A tryptophan, the only one in the site studied here, lies on a strand of the target, a CASTOR ACT domain-containing protein. The binder under study is a 64-residue minibinder.

Target sequence: MIKKKYLKNGKVYVWKETFAIIKAKKPYLKAFANIIDKNETTVIIEQSKYNEKNAIEIEKNWKILTFDMVLPFEVVGFLAKVSKVLADEKIPIFAISAYSTDHILVKEKDLIRAEQKLKELGCTIEDKGSD

Starting binder sequence: SRRRYAVVVRRNGRYAFVASARTLERLARKRRVAEAFAEARGLPGPEIFVLDDDGRVIEVEIRQ

A model of the two together, with the target as the first chain:
């Protein structure tokens, strides 16, 4: 089929930091992401940097994989394909589809399996911030 | 108007998928991804919101 073409030139960056997903009273200026709707504020932030007084609920031990690519129209199913593959492996994810990049969060314990599945799909895995 | 649209999928009341676009036409690709995401996981179908200029939701859902 075309699954290799979806991911032929796809670069996936794994952030070295561990993140928390927080239901928060207010957004954090320097968070990785703030998602604000009428019901709640959700903050994705480095786990070492959250403020307990601002956190209503917290889910720790998330790793972020960033898919740094601009997808043409005919490759529109890229994130959907990745999402399905991880679901078939019973890997829970949180997904953010931004303007130019997509981000998938997985639990730290699932990171190695997720990376292996992405490599099988033709992704190149690189560490974000590797020194 | 500077209205934007978001599509989300919830799992146990929390976000599991979030995407946005400036028009419903541009959101269509992301909505299809959200639908596939939800179906693969047995989750409720995606919800669409209208966002104001500050990203705050003004309406609960708009369906095509």
């Amino acid at each position: 089929m075309i699954k290799k073409k979806y991911l032929k030139n796809g670069k996936v960056y794994v952030w070295k930091e561990t993140f928390a997903i927080i239901k928060a009273k207010k957004p954090y200026l320097k968070a990785f992401a703030n998602i604000i709707d009428k019901n709640e504020t959700t903050v994705i932030i480095e786990q070492s940097k959250y403020n307990e007084k601002n956190a209503i609920e917290i889910e720790k031990n998330w790793k972020i994989l960033t898919f740094d690519m601009v997808l043409p129209f005919e490759v529109v199913g890229f994130l959907a394909k990745v999402s399905k593959v991880l679901a078939d492996e019973k890997i829970p994810i949180f997904a953010i589809s931004a303007y130019s990049t997509d981000h998938i969060l997985v639990k730290e314990k699932d990171l190695i399996r997720a990376e292996q599945k992405l490599k099988e799909l033709g992704c190149t895995i690189e560490d974000k911030g590797s020194d | 108007s500077r209205r934007r649209y978001a599509v989300v999928v919830r799992r146990n009341g929390r976000y599991a998928f979030v995407a946005s676009a400036r028009t419903l036409e541009r959101l269509a690709r992301k909505r299809r991804v959200a639908e596939a995401f939800a179906e693969a996981r047995g989750l409720p179908g995606p919800e669409i919101f209208v966002l104001d200029d500050d990203g705050r939701v003004i309406e609960v859902e708009i369906r095509q």

Every structure is a prediction, and every outcome rests on a computed assessment of the interface, with nothing measured. The starting design, which cannot be placed on the target with confidence, is the first running best.

V33Y+R56M is inferior to it by the score. The edits enlarge a residue in the binder's helix and remove a charge from a loop. Neither design docks convincingly, so contacts cannot explain the difference.

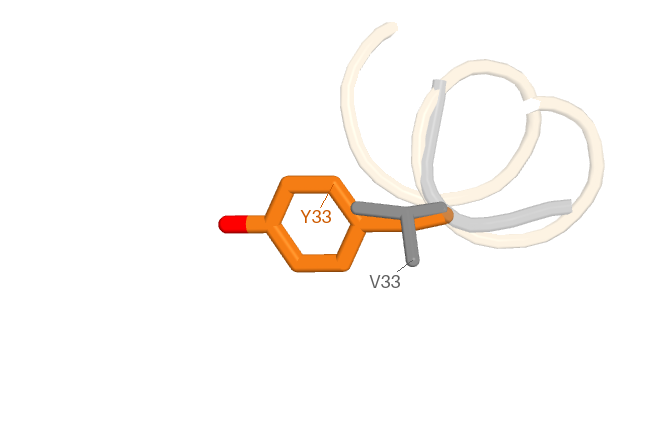
V33Y is overlaid with the old binder, with no target residue near enough to draw; close-ups show old side chains in gray, new ones in orange and target residues in blue. Each close-up shows one of several predicted models, with close polar atoms joined by dashes; some don't hold up in repeat predictions, and the text doesn't count them.

R10Y+R29K is predicted to diminish binding. The binder trades an arginine in its first strand for an aromatic ring and keeps a positive charge in its helix, but its placement remains uncertain.

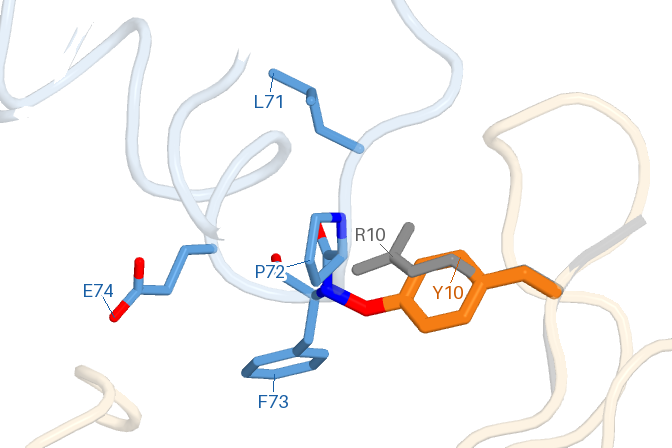
R10Y is shown with the target's Leu71, Pro72, Phe73 and Glu74, the old binder overlaid on the new pose.

With Y15R+K30F, predicted binding is weaker than at the start. The binder's second strand exchanges a ring for a charge and its helix does the reverse, with no reliable contacts to interpret.

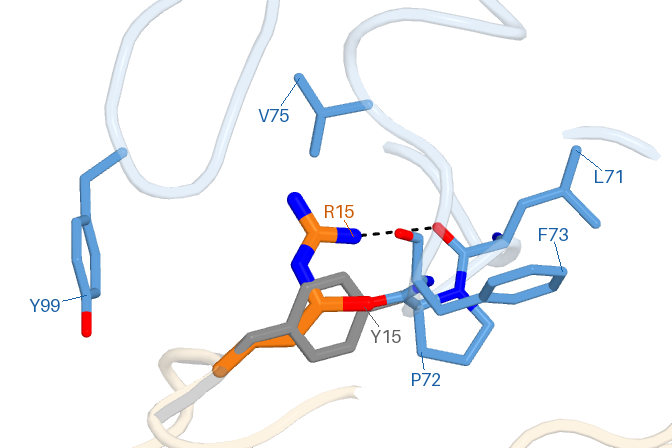
Y15R is shown with the target's Leu71, Phe73 and Tyr99, the old binder overlaid on the new pose.

A19Y+R29L is a predicted loss. Adding hydrophobic surface to the binder's second strand and helix leaves the binding mode unresolved, and the starting design remains the running best.

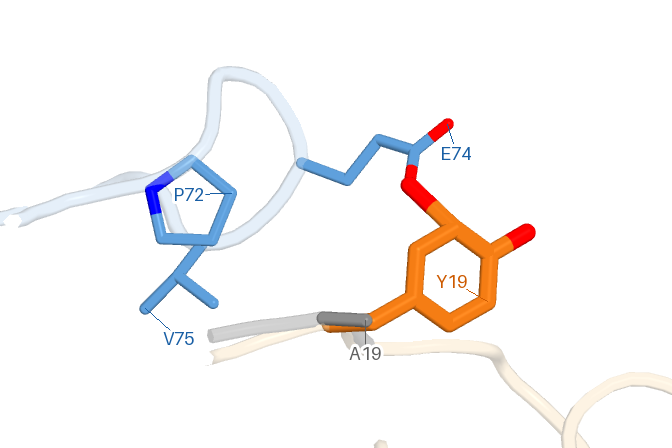
A19Y is shown with the target's Pro72, Glu74 and Val75, the old binder overlaid on the new pose.

V33Y+A36V is predicted to stabilize the complex greatly and becomes the running best. A well-defined pose appears, in which the binder's Tyr33 lies against the target's Leu79, Ala80 and Ser97, while its Val36 also meets Ala80. The two edits sit about a helical turn apart and plausibly form a nonpolar patch facing the target's helix. V33Y brought no gain alongside R56M, which points toward Val36 or the combination, though A36V is never tested alone.

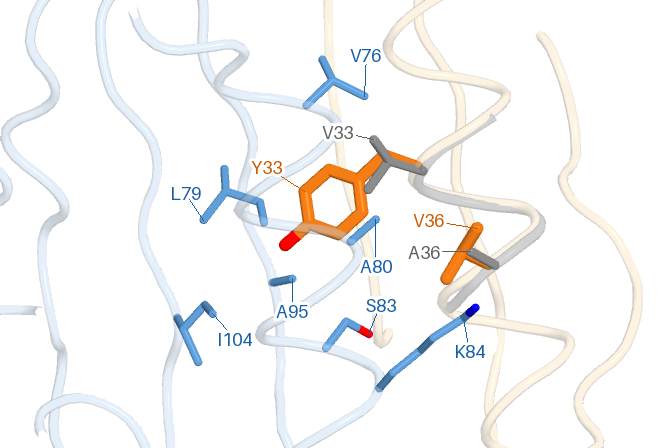
V33Y+A36V is shown with target residues including Leu79, Ala80, Ser83 and Lys84.

A19L+V36W is far inferior to this new running best by the score, and the pose becomes uncertain again. The binder's Ala19 had rested against the target's Ser97, and its Val36 against Ala80. Both replacements are bulkier, so crowding at either spot is a reasonable inference.

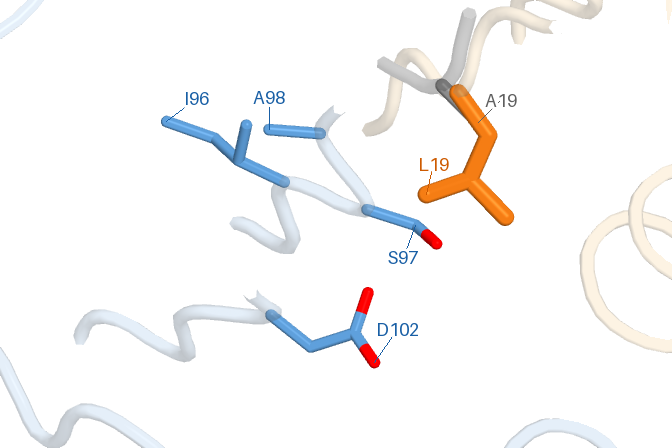
A19L is overlaid on the earlier pose, with the target's Ile96, Ser97, Ala98 and Asp102.

I62R+Q64S brings a large predicted loss, also without a dependable pose. Near the binder's C-terminus, Ile62 had nestled against the target's Phe32 and His103, whereas Gln64 only grazed Lys128. Replacing a nonpolar side chain with a charged one beside those rings is the likelier cause.

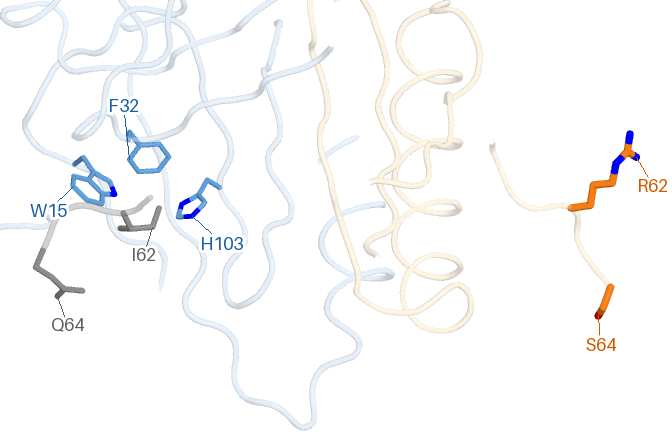
I62R+Q64S is overlaid on the earlier pose, with the target's Trp15, Phe32 and His103.

Y15L+A40R is predicted to destabilize the complex severely, leaving the binder with no clear placement. Tyr15, on the binder's second strand, had covered the target's Ile35 and Phe94 and hydrogen-bonded to Asp37, a bond that a leucine side chain cannot make. In the binder's helix, Ala40 had touched the target's Lys84, which might repel an arginine. Either change could be responsible.

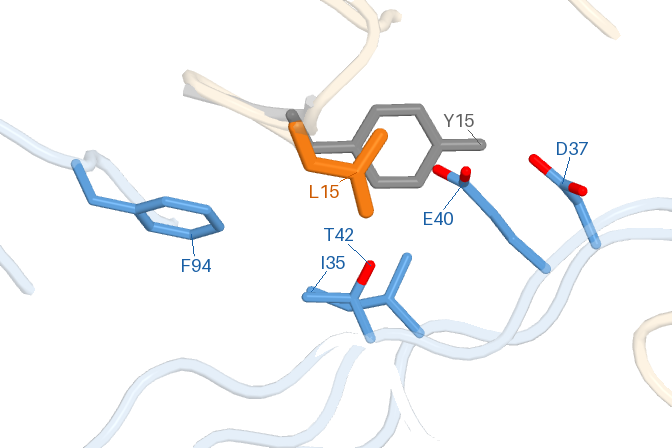
Y15L is overlaid on the earlier pose, with target residues including Ile35, Asp37 and Phe94.

S20F+R26Q is predicted to boost binding, and both edits are carried forward. At the end of the binder's second strand, Ser20 had only brushed the target's Ser97. Phe20 makes a backbone hydrogen bond with that residue and sets its ring against the target's Tyr99. Binder position 26 gives up a faint contact with Tyr99, and the binder's Arg10 loses a salt bridge to the target's Glu40. Aromatic packing and better strand pairing may outweigh these losses, although the edits are not separated.

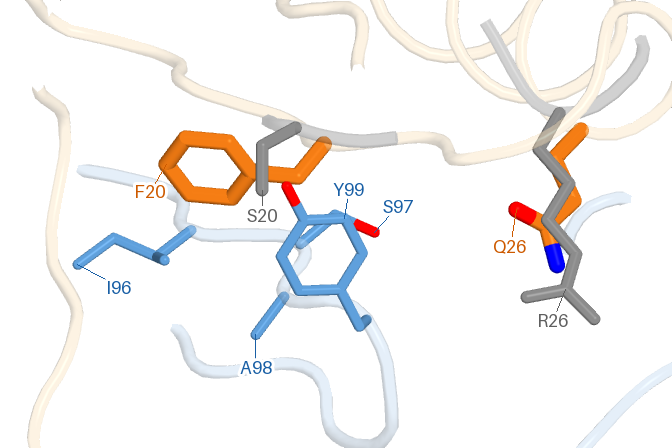
S20F+R26Q is shown with the target's Ile96, Ser97, Ala98 and Tyr99.

Y33V+R41F is superior by the score and becomes the running best, returning binder position 33 to its original valine. Val33 touches the target's Val76, Leu79 and Ala80, where tyrosine had most recently touched Gly77 and Ala80. The tyrosine is thus unnecessary in this background. Further along the binder's helix, Arg41 had hydrogen-bonded to the target's Ser83 and leaned on Ala87 and Ile93. Phe41 gives up the hydrogen bonds but packs against all three and Pro92, a mostly nonpolar pocket that seems suited to a ring.

The rest of the interface adjusts too. The binder's Phe17 reaches the target's Leu79 and its Phe37 reaches Ser83. A backbone bond to the target's Asp37 forms, while one to Asn34 and the contact of binder Ala19 with target Ser97 disappear. The gain may therefore reflect a better overall fit.

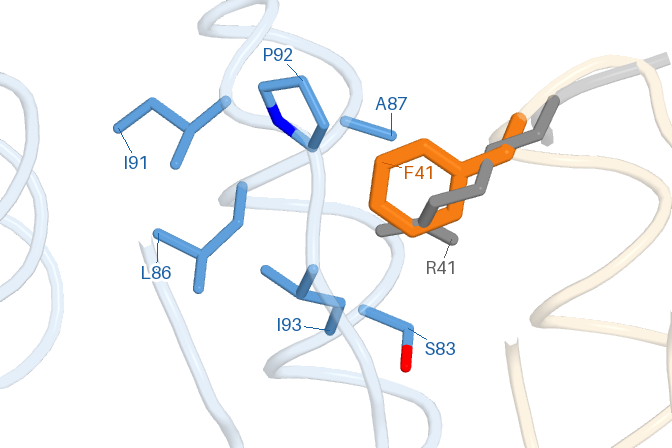
R41F is shown with target residues including Ser83, Ala87, Pro92 and Ile93.

With F17E+R29M, predicted binding is much weaker. Phe17, on the binder's second strand, had spanned the target's Leu79 and Ala95, but glutamate reaches only Ala95. The binder's Lys30 also loses its bond to the target's Ser97 backbone. Met29 in the binder's helix meets the target's Val76 more fully than arginine did, so the charge placed in a hydrophobic setting at position 17 is the stronger suspect.

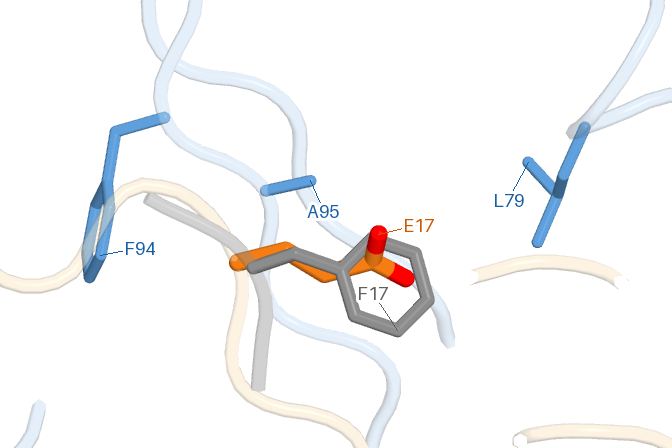
F17E is shown with the target's Leu79, Phe94 and Ala95.

E61V+R63K leaves predicted binding about level, and the running best stands. These binder residues keep their backbone hydrogen bonds to the target's Ala33 and Phe32, respectively. Lysine retains arginine's salt bridge to the target's Glu46 and its proximity to the like-charged Lys49, but loses the bridge to Glu17 and the contact with Trp15. Those two interactions appear dispensable in this mutant.

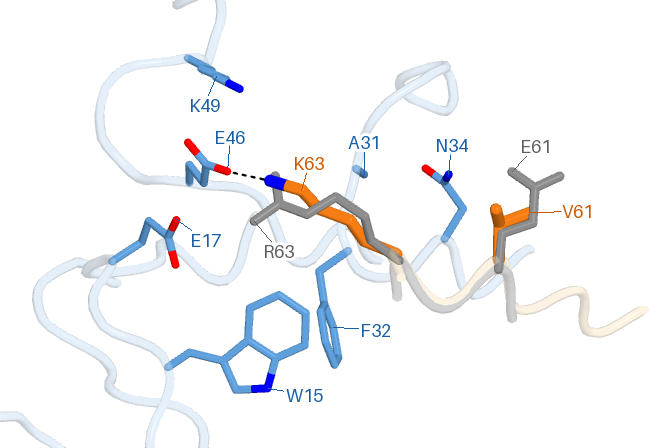
E61V+R63K is shown with target residues including Trp15, Glu17, Phe32 and Glu46.

V18A+F37Y makes no clear difference by the score and is not kept. Binder position 18 bonds to the target's Ala95 and Ser97 through its backbone, which alanine does as well as valine. In the binder's helix, Tyr37 keeps phenylalanine's contacts with the target's Ser83 and Ile93, loses Ala95, and adds a hydrogen bond to the Ile93 backbone. Backbone bonds to the target's Ala33 and Asn34 lapse, so gains and losses may cancel.

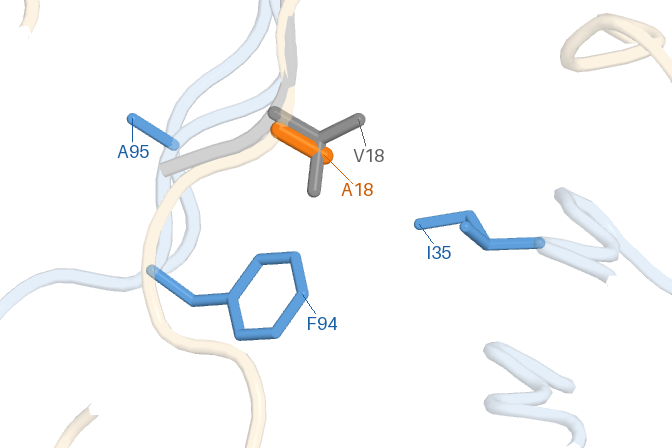
V18A is shown with the target's Ile35, Phe94 and Ala95.

R4M+V18N is predicted to destabilize the complex. The binder's Asn18 keeps the same backbone bonds but brings a polar amide against the target's Ile35. Since alanine was tolerated here, polarity may matter more than the loss of valine. However, the loop edit R4M also removes a glancing contact with the target's Tyr99, and the binder's Arg56 loses its salt bridge to the target's Asp37, so the cause remains open.

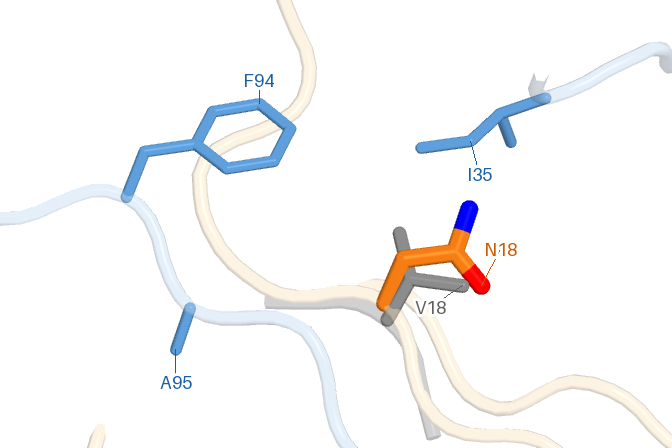
V18N is shown with the target's Ile35, Phe94 and Ala95.

R22Q+E61Q is essentially neutral for predicted binding and is set aside. In a binder loop, Gln22 rests on the target's Tyr99 as arginine did, suggesting that this contact needs no charge. The binder's Gln61 loses the backbone bond to the target's Ala33 and merely skims the surrounding surface.

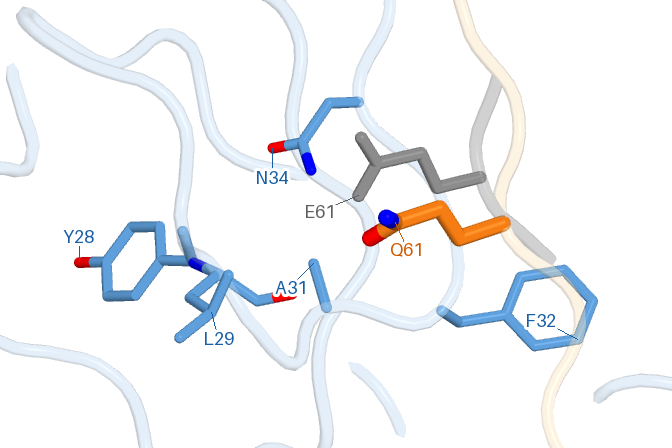
E61Q is shown with target residues including Leu29, Ala31, Phe32 and Asn34.

F37K+V60G is predicted to diminish binding sharply, and the binder shifts on the target. Its Phe37 had contacted the target's Ser83, Ile93 and Ala95, whereas lysine keeps only Ser83. Gly60 loses the backbone bond that valine made to the target's Asn34, and the binder's Phe17 slips off Leu79. Tyrosine was tolerated at position 37, so a ring seems preferable to a charge there, though glycine may also loosen the paired backbone.

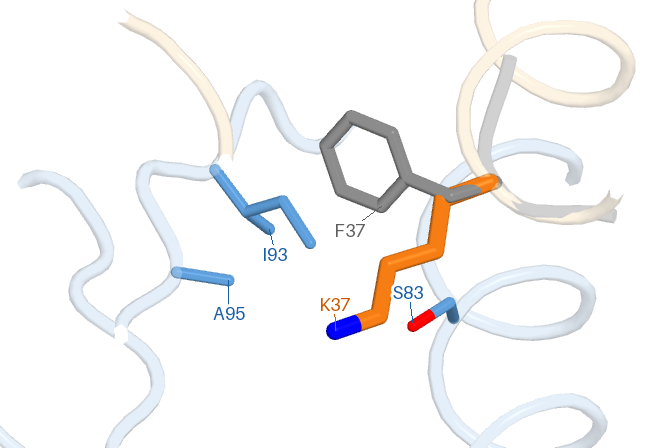
F37K is shown with the target's Ser83, Ile93 and Ala95.

K30F+R63W is a predicted loss. From the binder's helix, Lys30 had hydrogen-bonded to the target's Ser97 and to the backbones of Ser97 and Ala98, while phenylalanine can only lie against Ser97. The binder's Trp63 still meets the target's Trp15 but forfeits both salt bridges and the backbone bond to Phe32. Both rings displace polar interactions, and either could account for the decline.

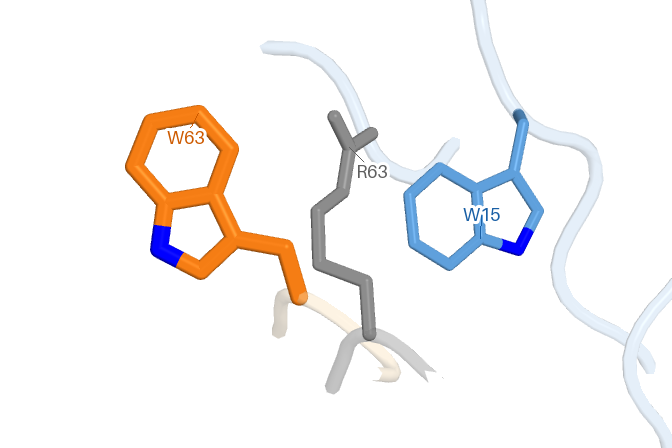
R63W is shown with the target's Trp15, the old binder overlaid on the new pose.

R56Y+I62V roughly ties with the running best by the score and does not replace it. Binder position 56 exchanges a salt bridge with the target's Asp37 for packing against Lys38. The binder's Val62 preserves isoleucine's contacts with the target's Phe32 and His103. Set beside the earlier arginine mutant, this suggests that nonpolar character matters more than exact size at position 62.

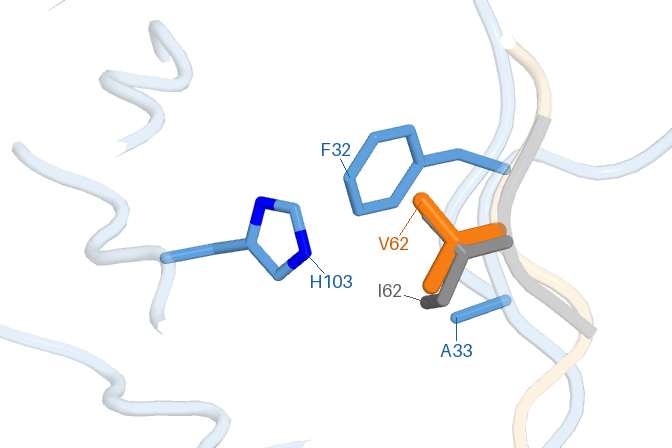
I62V is shown with the target's Phe32, Ala33 and His103.

R14G+E61R leaves the predicted stability of the complex much as it was, and neither edit is kept. Glycine on the binder's second strand abandons salt bridges to the target's Glu57 and Glu59. The binder's Arg61 drops the backbone bond to the target's Ala33 and only brushes nearby residues. The bridges may be worth little because they compete with water. The contact between binder Phe41 and target Pro92 also vanishes, as in several other neutral mutants, so it looks marginal.

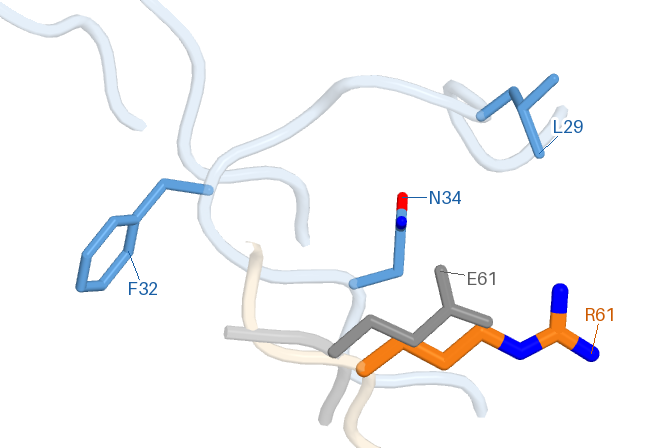
E61R is shown with the target's Leu29, Phe32 and Asn34.

The best design overall is the one reached with Y33V+R41F, which differs from the start by S20F+R26Q+A36V+R41F. It has a confidently modelled interface and is far superior to the start by the score.

Final binder sequence: SRRRYAVVVRRNGRYAFVAFARTLEQLARKRRVAEVFAEAFGLPGPEIFVLDDDGRVIEVEIRQ

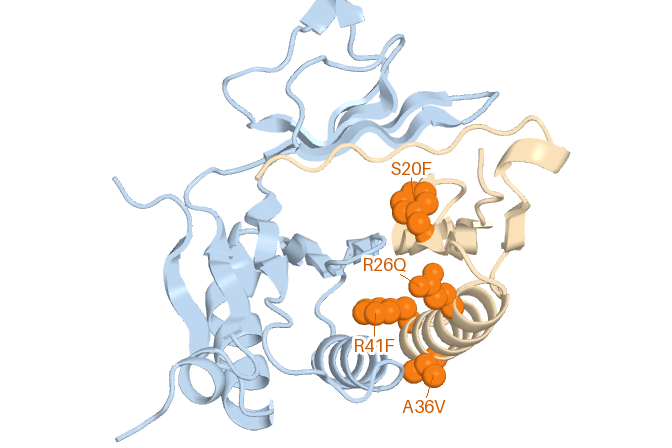
The whole final complex shows the target in pale blue, the binder in pale orange and side chains that differ from the start as orange spheres.

The predictions favor a binder that pairs its backbone with two stretches of this target: binder positions 16, 18 and 20 with the target's Ala95 and Ser97, and binder positions 57 to 63 with the target's Phe32 through Asp37. They also favor nonpolar cover for the target's helix and neighboring strand, from compact valines at binder positions 33 and 36 and aromatic rings at 17, 37 and 41.

Around that core, the favored binder has phenylalanine at 20 against the target's Tyr99, tyrosine at 15 reaching Asp37, lysine at 30 bonding to Ser97 and Ala98, and isoleucine or valine at 62 against Phe32 and His103. Position 63 accepts either arginine or lysine facing the target's Glu46, and binder positions 14, 22, 56 and 61 appear permissive.

Because the edits come in pairs, the cautions are inferences. The predictions disfavor charges at binder positions 17, 37 and 62, arginine at 40, extra bulk at 19 and 36, a polar amide at 18, glycine at 60, and nonpolar replacements for the hydrogen-bonding side chains at 15, 30 and 63.